# A minibinder against a CMP/dCMP-type deaminase domain

The target was a CMP/dCMP-type deaminase domain-containing protein from Pseudomonadota.

Target sequence: MKWHYRFMELAKLVATWSKDTSTKTGAVIVGPDKEIRATGYNGFVRGVDDDVFERFERPTKYDFFEHAERNAVYNACLCGTCVKGCVLYATHFPCTDCTRAIIQSGIKLVVTNPLVIDKNTPHNTWRDRITYSEQMLKEAGVELMILPPQE

Starting binder: GLMEFFRKAESMTLEELLAERAELSREADRLFEEIKTSDDYDVLEELGMVYQMRGGIALAIERQEEEAQ

Structure prediction before any mutation:
């Protein structure tokens, strides 16, 4: 199994730790010698009560949940671990918020899975999210790889 | 389809792979411009396909660079 697929499987495993009932996301940050430097999954920030069911309902949920990618970056920060020049594996395409965090932390490559287009989400919402994140990565010199599925 | 494309990529030279990556990047840019004026979800799906193809090319490039060292 190629290393990219191995680390993506680890990100998927980490995603299963999420309490999110709709979309569980995971992220793994890996150094140049293939050492794992941090992981993250989407969920409430550290210490905030995630047994209050009203906080899982939209729109309140958006105020309490942190994304897997940002959690991975902040977990590295918490441990004093540098992520400059690392690869970030994310189960889902990064939103613009996470894309800014990825760039500012010095990550050089983002590896993620193919987009799953949900037609219940407006077309212009998809367009703006995809184009702004991809444009920021391109301008910052951060490579984006969509990992093709294995059979 | 995609699997045939990825199989073909395994037989390309590094020069051919780099050219294919550039072409797929130009196609992605063209699709980005098209979605500014189109509400057709098929354009978004085409972009997703181009991203997957470019990912497969990137993997093939990495394999050849590792073999050359």
């Amino acid at each position: 199994m190629k290393w990219h697929y191995r680390f993506m499987e680890l990100a998927k495993l980490v995603a299963t730790w999420s309490k999110d009932t709709s979309t569980k996301t995971g992220a793994v940050i890996v150094g140049p010698d293939k050492e794992i430097r941090a992981t993250g999954y989407n969920g409430f920030v550290r210490g905030v009560d995630d047994d209050v069911f009203e906080r899982f309902e939209r729109p309140t949920k958006y105020d309490f949940f942190e994304h897997a990618e940002r959690n991975a970056v902040y977990n590295a920060c918490l441990c004093g671990t540098c992520v400059k020049g690392c690869v970030l594996y994310a189960t889902h395409f990064p939103c613009t918020d996470c894309t800014r965090a990825i760039i500012q932390s010095g990550i050089k490559l983002v590896v993620t899975n193919p987009l799953v287009i949900d037609k219940n989400t407006p077309h212009n919402t998809w367009r703006d999210r995809i184009t702004y994140s991809e444009q920021m990565l391109k301008e910052a010199g951060v490579e984006l790889m969509i990992l093709p599925p294995q059979e | 389809g995609l699997m045939e494309f990825f199989r073909k990529a395994e037989s390309m030279t590094l020069e051919e792979l780099l050219a294919e990556r550039a072409e797929l990047s130009r196609e992605a840019d063209r699709l980005f411009e098209e979605i500014k004026t189109s509400d057709d979800y098929d354009v978004l799906e085409e972009l997703g396909m181009v991203y997957q193809m470019r990912g497969g090319i990137a993997l093939a490039i990495e394999r050849q660079e590792e073999e050359a060292q």

All structures and binding effects described here were computed, not measured.

## The binder's loop and neighboring helices

Our model estimated that Asp39Pro did not appreciably change binding. In the binder's loop, proline packed against target His123, which aspartate had only grazed, but binder Ser38 lost its backbone hydrogen bond to that histidine. Gain and loss may have cancelled, and the starting binder remained the reference.

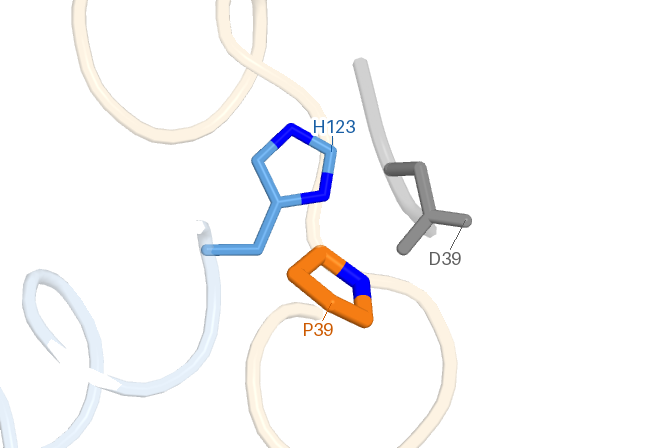
Asp39Pro beside target His123, with the old side chain in gray, the new one in orange and target residues in blue. Throughout, dashed lines are the polar contacts of just the one model drawn; the text follows the consensus of the predictions, so the two can differ.

With Phe6Tyr, Lys36Tyr, Gln52Trp and Glu62Asn, the binder was predicted to grip the target far worse. Spread over all three helices, the original residues had contacted target Pro148, Arg127 (faintly), Pro114 and His4, respectively. The candidate could not be placed reliably on the target, so no single change could be blamed, and it was dropped.

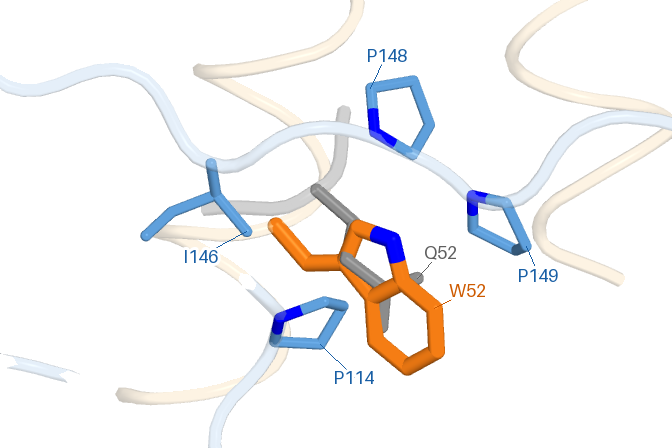
Gln52Trp with target Pro114, Ile146, Pro148 and Pro149.

The Lys8Arg variant's predicted affinity was maintained. Neither side chain at this first-helix position made lasting contact with the target, and both were positively charged, so the swap probably altered little. The reference stood.

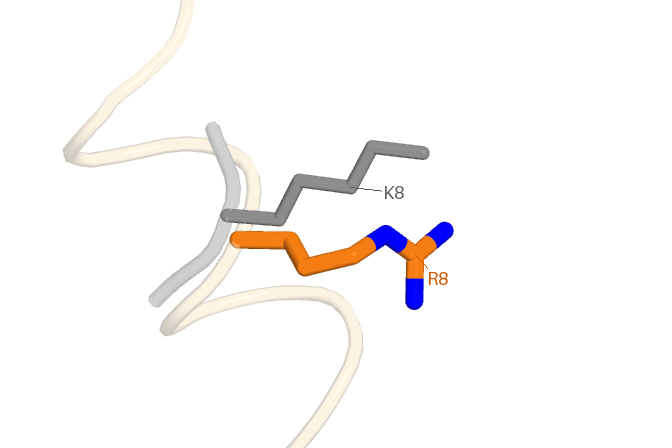
Lys8Arg, with no target residue near enough to show.

Our model estimated that Met3Arg left binding about the same. Arginine in the first helix lay against target Glu151, as methionine had, without forming the salt bridge their charges might suggest. Binder Tyr51 gained a hydrogen bond to target Glu134, but the candidate was not adopted.

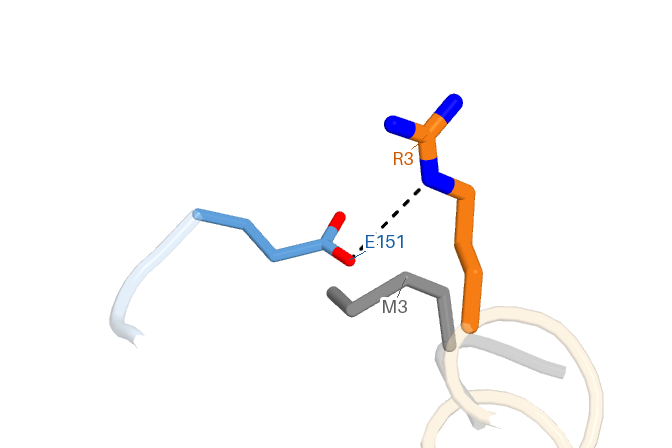
Met3Arg next to target Glu151.

## The third helix and the target's C-terminal stretch

With Gln52Glu, the binder was expected to hold the target about as well as the reference, which stayed in place. In the third helix, glutamine had rested on target Pro114; glutamate also reached Pro148 and Pro149. Prolines offer a carboxylate no hydrogen-bond donor, which may explain why the wider contact brought no benefit.

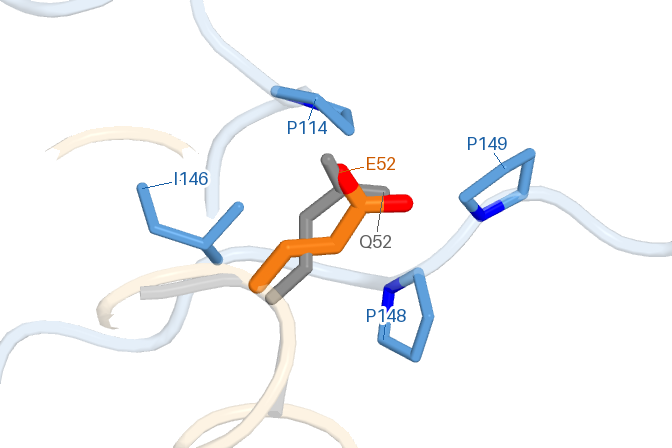
Gln52Glu with target Pro114, Ile146, Pro148 and Pro149.

The predicted affinity of the candidate combining Asp29Glu, Tyr41Leu, Gln52Glu and Arg63Thr was essentially unchanged. Binder Glu29 kept the salt bridge to target Lys138, Glu52 stayed on target Pro114, and position 63 remained out of contact. Early in the third helix, Tyr41 had packed on target Ile117, Lys119 and His123 and hydrogen-bonded to the nearby backbone; leucine kept only the Lys119 packing. New hydrogen bonds, from binder Ile35's backbone to target Arg127 and from binder Tyr51 to target Glu134, may have compensated. None of these changes was kept.

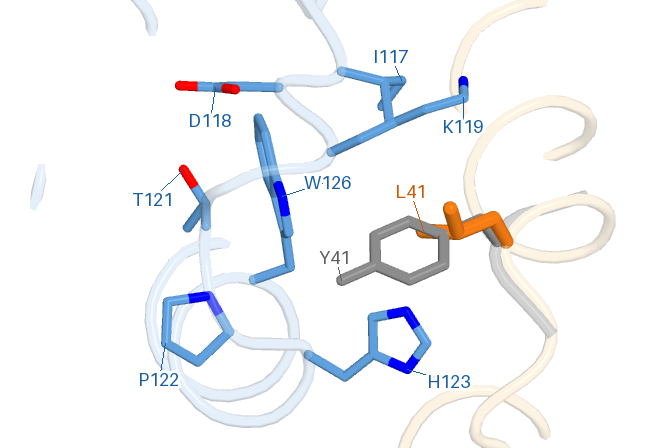
Tyr41Leu with target Ile117, Asp118, Lys119, Thr121, Pro122, His123 and Trp126.

Our model estimated that Leu59Arg diminished binding, and it was set aside. This third-helix leucine had nestled among target Tyr5, Met145, Leu147 and Pro148. With arginine, the binder's position became uncertain, plausibly because such a hydrophobic patch accommodates a long, charged side chain poorly.

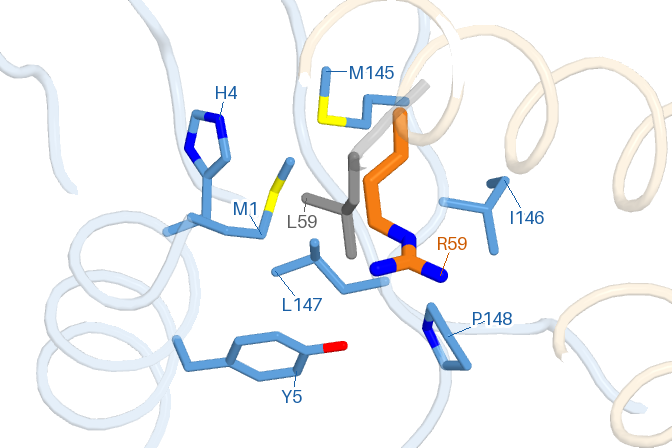
Leu59Arg among target Met1, His4, Tyr5, Met145, Ile146, Leu147 and Pro148.

With Met3Leu, the binder's modelled grip was about the same, and the reference was retained. Leucine met target Glu151 just as methionine and arginine had, suggesting that this contact with the target's last residue demanded no particular chemistry.

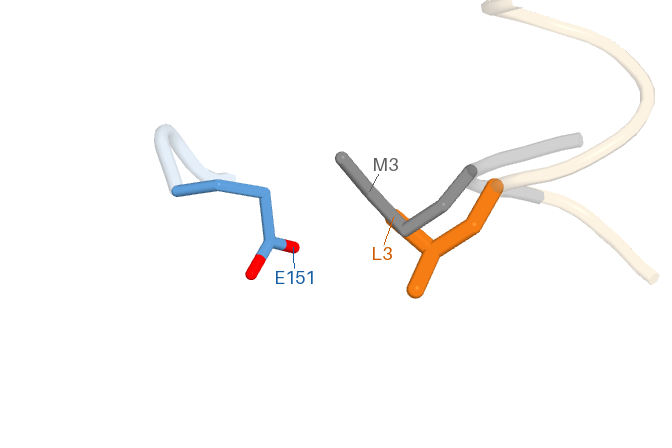
Met3Leu next to target Glu151.

The Gln52Trp variant's predicted affinity increased. Whereas glutamine had lain on target Pro114 alone, tryptophan also covered Pro148 and Pro149. Glutamate had reached the same prolines without benefit, so the gain may have come from the broad aromatic face, which stacks well on proline rings. Elsewhere, the binder's Ile35 and Tyr51 gained hydrogen bonds to target Arg127 and Glu134, while its Tyr41 and Leu44 lost contacts with target His123. This candidate became the reference.

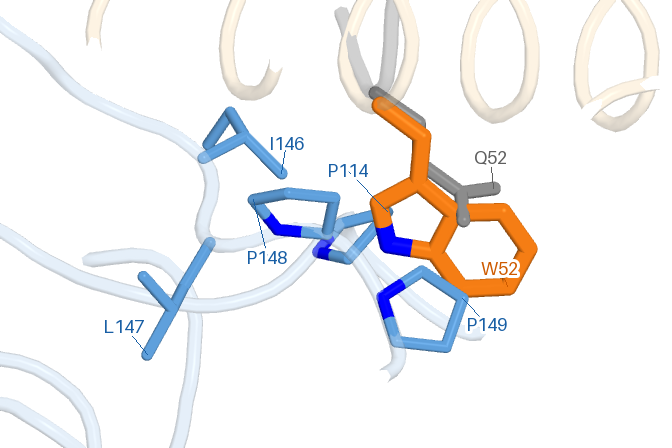
Gln52Trp with target Pro114, Ile146, Leu147, Pro148 and Pro149.

Our model estimated that Met3Leu, Phe6Ile, Arg7Phe and Leu59Phe together diminished binding sharply. In the reference, binder Met3 and Phe6 lay along target Pro148, Pro149 and Glu151, Arg7 made no stable contact, and Leu59 occupied its hydrophobic patch. The candidate had no dependable bound arrangement and was discarded. Phenylalanine may have crowded that patch, although the change was never tested alone.

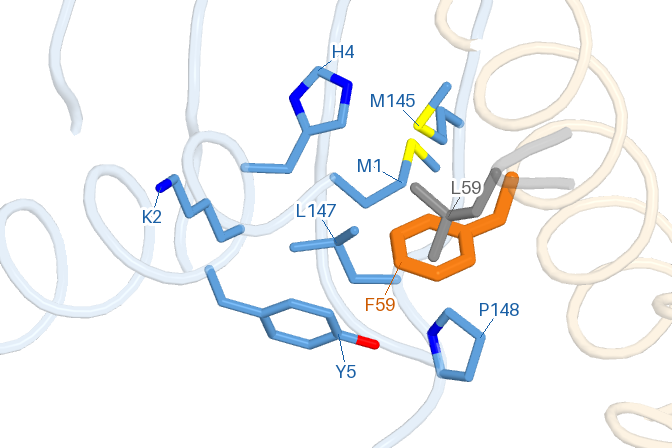
Leu59Phe among target Met1, Lys2, His4, Tyr5, Met145, Leu147 and Pro148.

With Glu62Asp, the binder was predicted to grip the target far worse. Late in the third helix, glutamate had both packed against and hydrogen-bonded to target His4; aspartate merely brushed Met1 and His4. The charge was unchanged but the side chain was a methylene shorter, so reach probably mattered. Glu62 was retained.

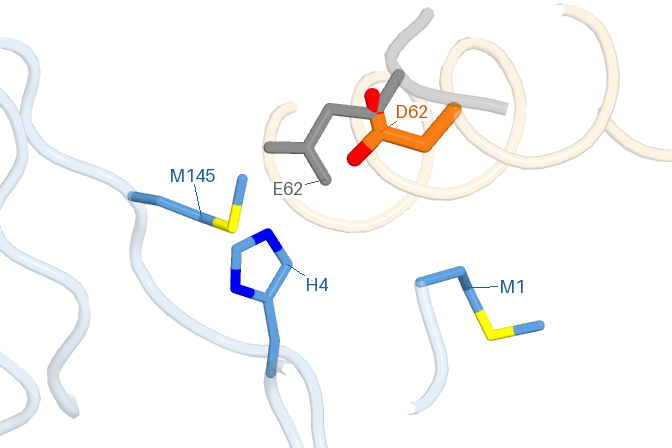
Glu62Asp with target Met1, His4 and Met145.

## The second helix and the middle of the third

The Lys36Glu variant's computed affinity held roughly steady. This second-helix lysine had packed on target Thr131 and made a backbone hydrogen bond to target Arg127, whereas glutamate only skimmed both. Those contacts apparently contributed little, and the reference stayed as it was.

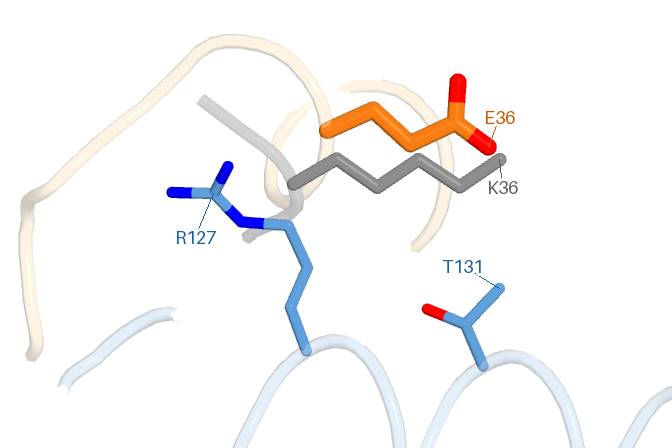
Lys36Glu beside target Arg127 and Thr131.

Our model estimated that Gly48Asn boosted binding greatly. Lacking a side chain, this third-helix glycine had scarcely met target Pro114. Asparagine packed against target Pro114 and Leu115 and hydrogen-bonded to the Leu115 backbone, while binder Tyr51 also settled on Leu115. The small amide probably filled a gap and satisfied an exposed backbone group, outweighing a new close approach between the like charges of binder Asp29 and target Glu134. The candidate, still carrying Trp52, became the reference.

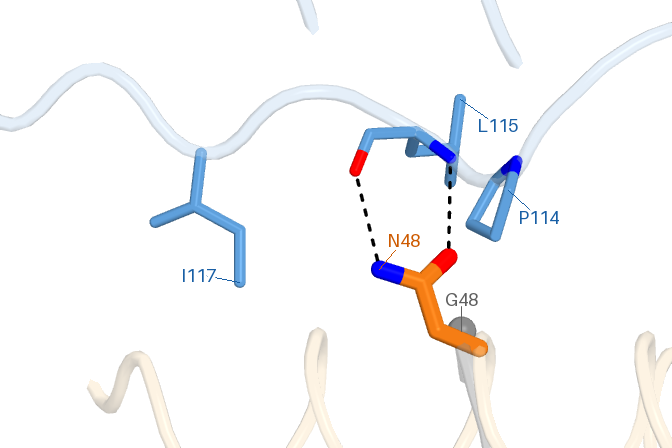
Gly48Asn with target Pro114, Leu115 and Ile117.

With Phe6Leu, Ala28Val, Phe32Ile and Trp52Gln, the binder was predicted to grip the target better. Binder Leu6 added target Pro149 to phenylalanine's contact with Pro148. In the second helix, Val28 just reached target Glu134, and Ile32 packed on target Thr131 and Glu134 instead of Ile130 and Thr131. The restored Gln52 kept target Pro114 and Pro148 but lost Pro149 and a hydrogen bond to the Leu147 backbone.

Elsewhere, binder Tyr51 traded target Leu115 for Leu144, binder Leu59 gained target His4, and binder Arg54 lost its salt bridge to target Glu134. No individual change could be credited, though tryptophan was evidently dispensable in this combination. All four changes passed into the new reference.

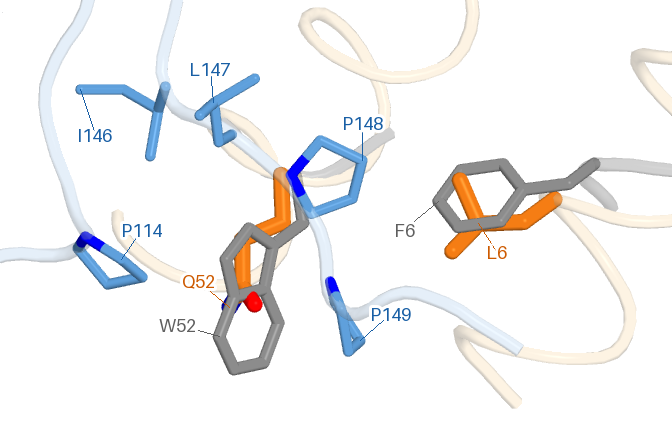
Trp52Gln and Phe6Leu with target Pro114, Ile146, Leu147, Pro148 and Pro149.

## Around target Ile117 and the prolines

The predicted affinity of the candidate carrying Thr37Ala, Leu44Met, Glu45Lys and Arg54Gln decreased. In the third helix, Leu44 and Glu45 had both packed on target Ile117; methionine shifted to target Trp126 and Ile130, and lysine hardly reached Ile117. Binder positions 37 and 54 gave up faint contacts with target Arg127 and Leu144, and binder Ser38 lost a backbone hydrogen bond to Arg127. Although binder Asn48 now met Ile117, the losses may have dominated, and the reference was kept.

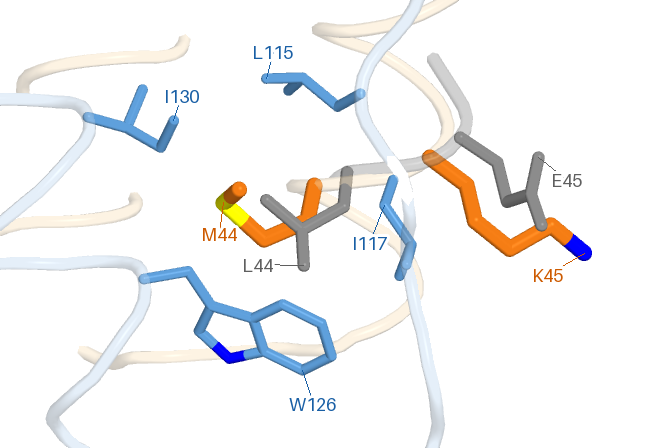
Leu44Met and Glu45Lys with target Leu115, Ile117, Trp126 and Ile130.

Our model estimated that Leu2Asp, Lys36Arg, Asp40Asn and Gln52Arg together diminished binding. Binder positions 2 and 36 stayed on target Pro149 and Thr131, loop position 40 lost a marginal contact with target His123, and Arg52 kept target Pro114 but not Pro148. Extra charge beside the prolines may have hurt, but Glu52 had been tolerated, and the contacts did not settle the cause. The candidate was not adopted.

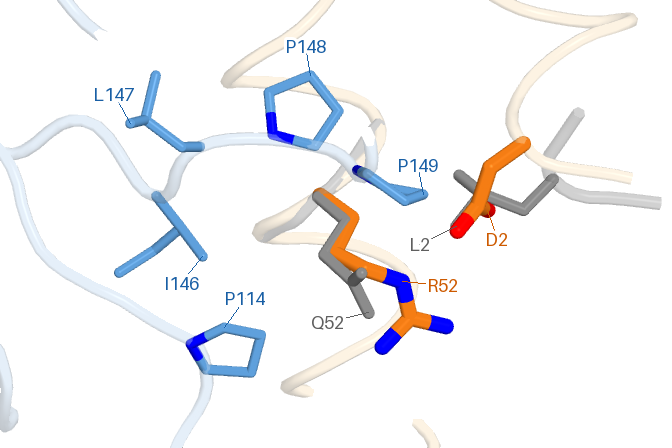
Gln52Arg and Leu2Asp with target Pro114, Ile146, Leu147, Pro148 and Pro149.

## The interface as a whole

The best design carried Phe6Leu, Ala28Val, Phe32Ile and Gly48Asn, with position 52 back at glutamine. Its interface was modelled with confidence, and it was predicted to bind far better than the starting binder.

Final binder: GLMEFLRKAESMTLEELLAERAELSREVDRLIEEIKTSDDYDVLEELNMVYQMRGGIALAIERQEEEAQ

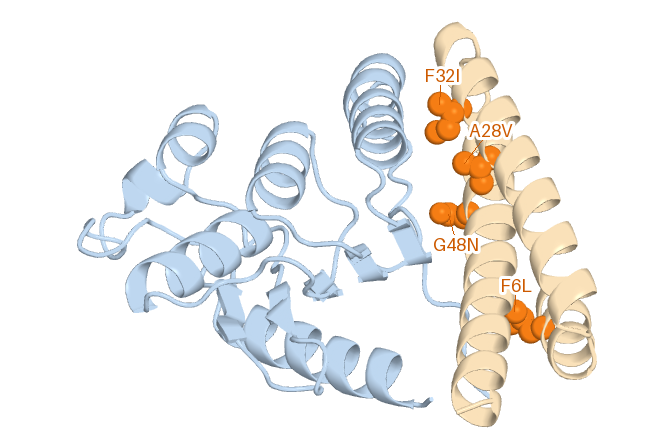
The final complex, with the target in pale blue, the binder in pale orange and side chains that differ from the start as orange spheres.

The predictions favored a binder anchored by its third helix. They called for asparagine at position 48 to bond with the target's Leu115 backbone, leucine at 59 for the patch around target Tyr5, Met145 and Leu147, and glutamate at 62 to reach target His4. Binder Tyr51, never varied, packed on target Phe93, Leu144 and Ile146 and hydrogen-bonded to Glu134.

As a group, aliphatic side chains at binder positions 6, 28 and 32 suited the target's C-terminal prolines and its Thr131–Glu134 surface. Position 52 accepted glutamine or tryptophan, depending on context, while positions 3, 8, 36 and 39 tolerated the single changes tried. The predictions argued against arginine at 59 and a shortened side chain at 62 and, less certainly, against aromatic bulk at 59 or loosening the packing on target Ile117.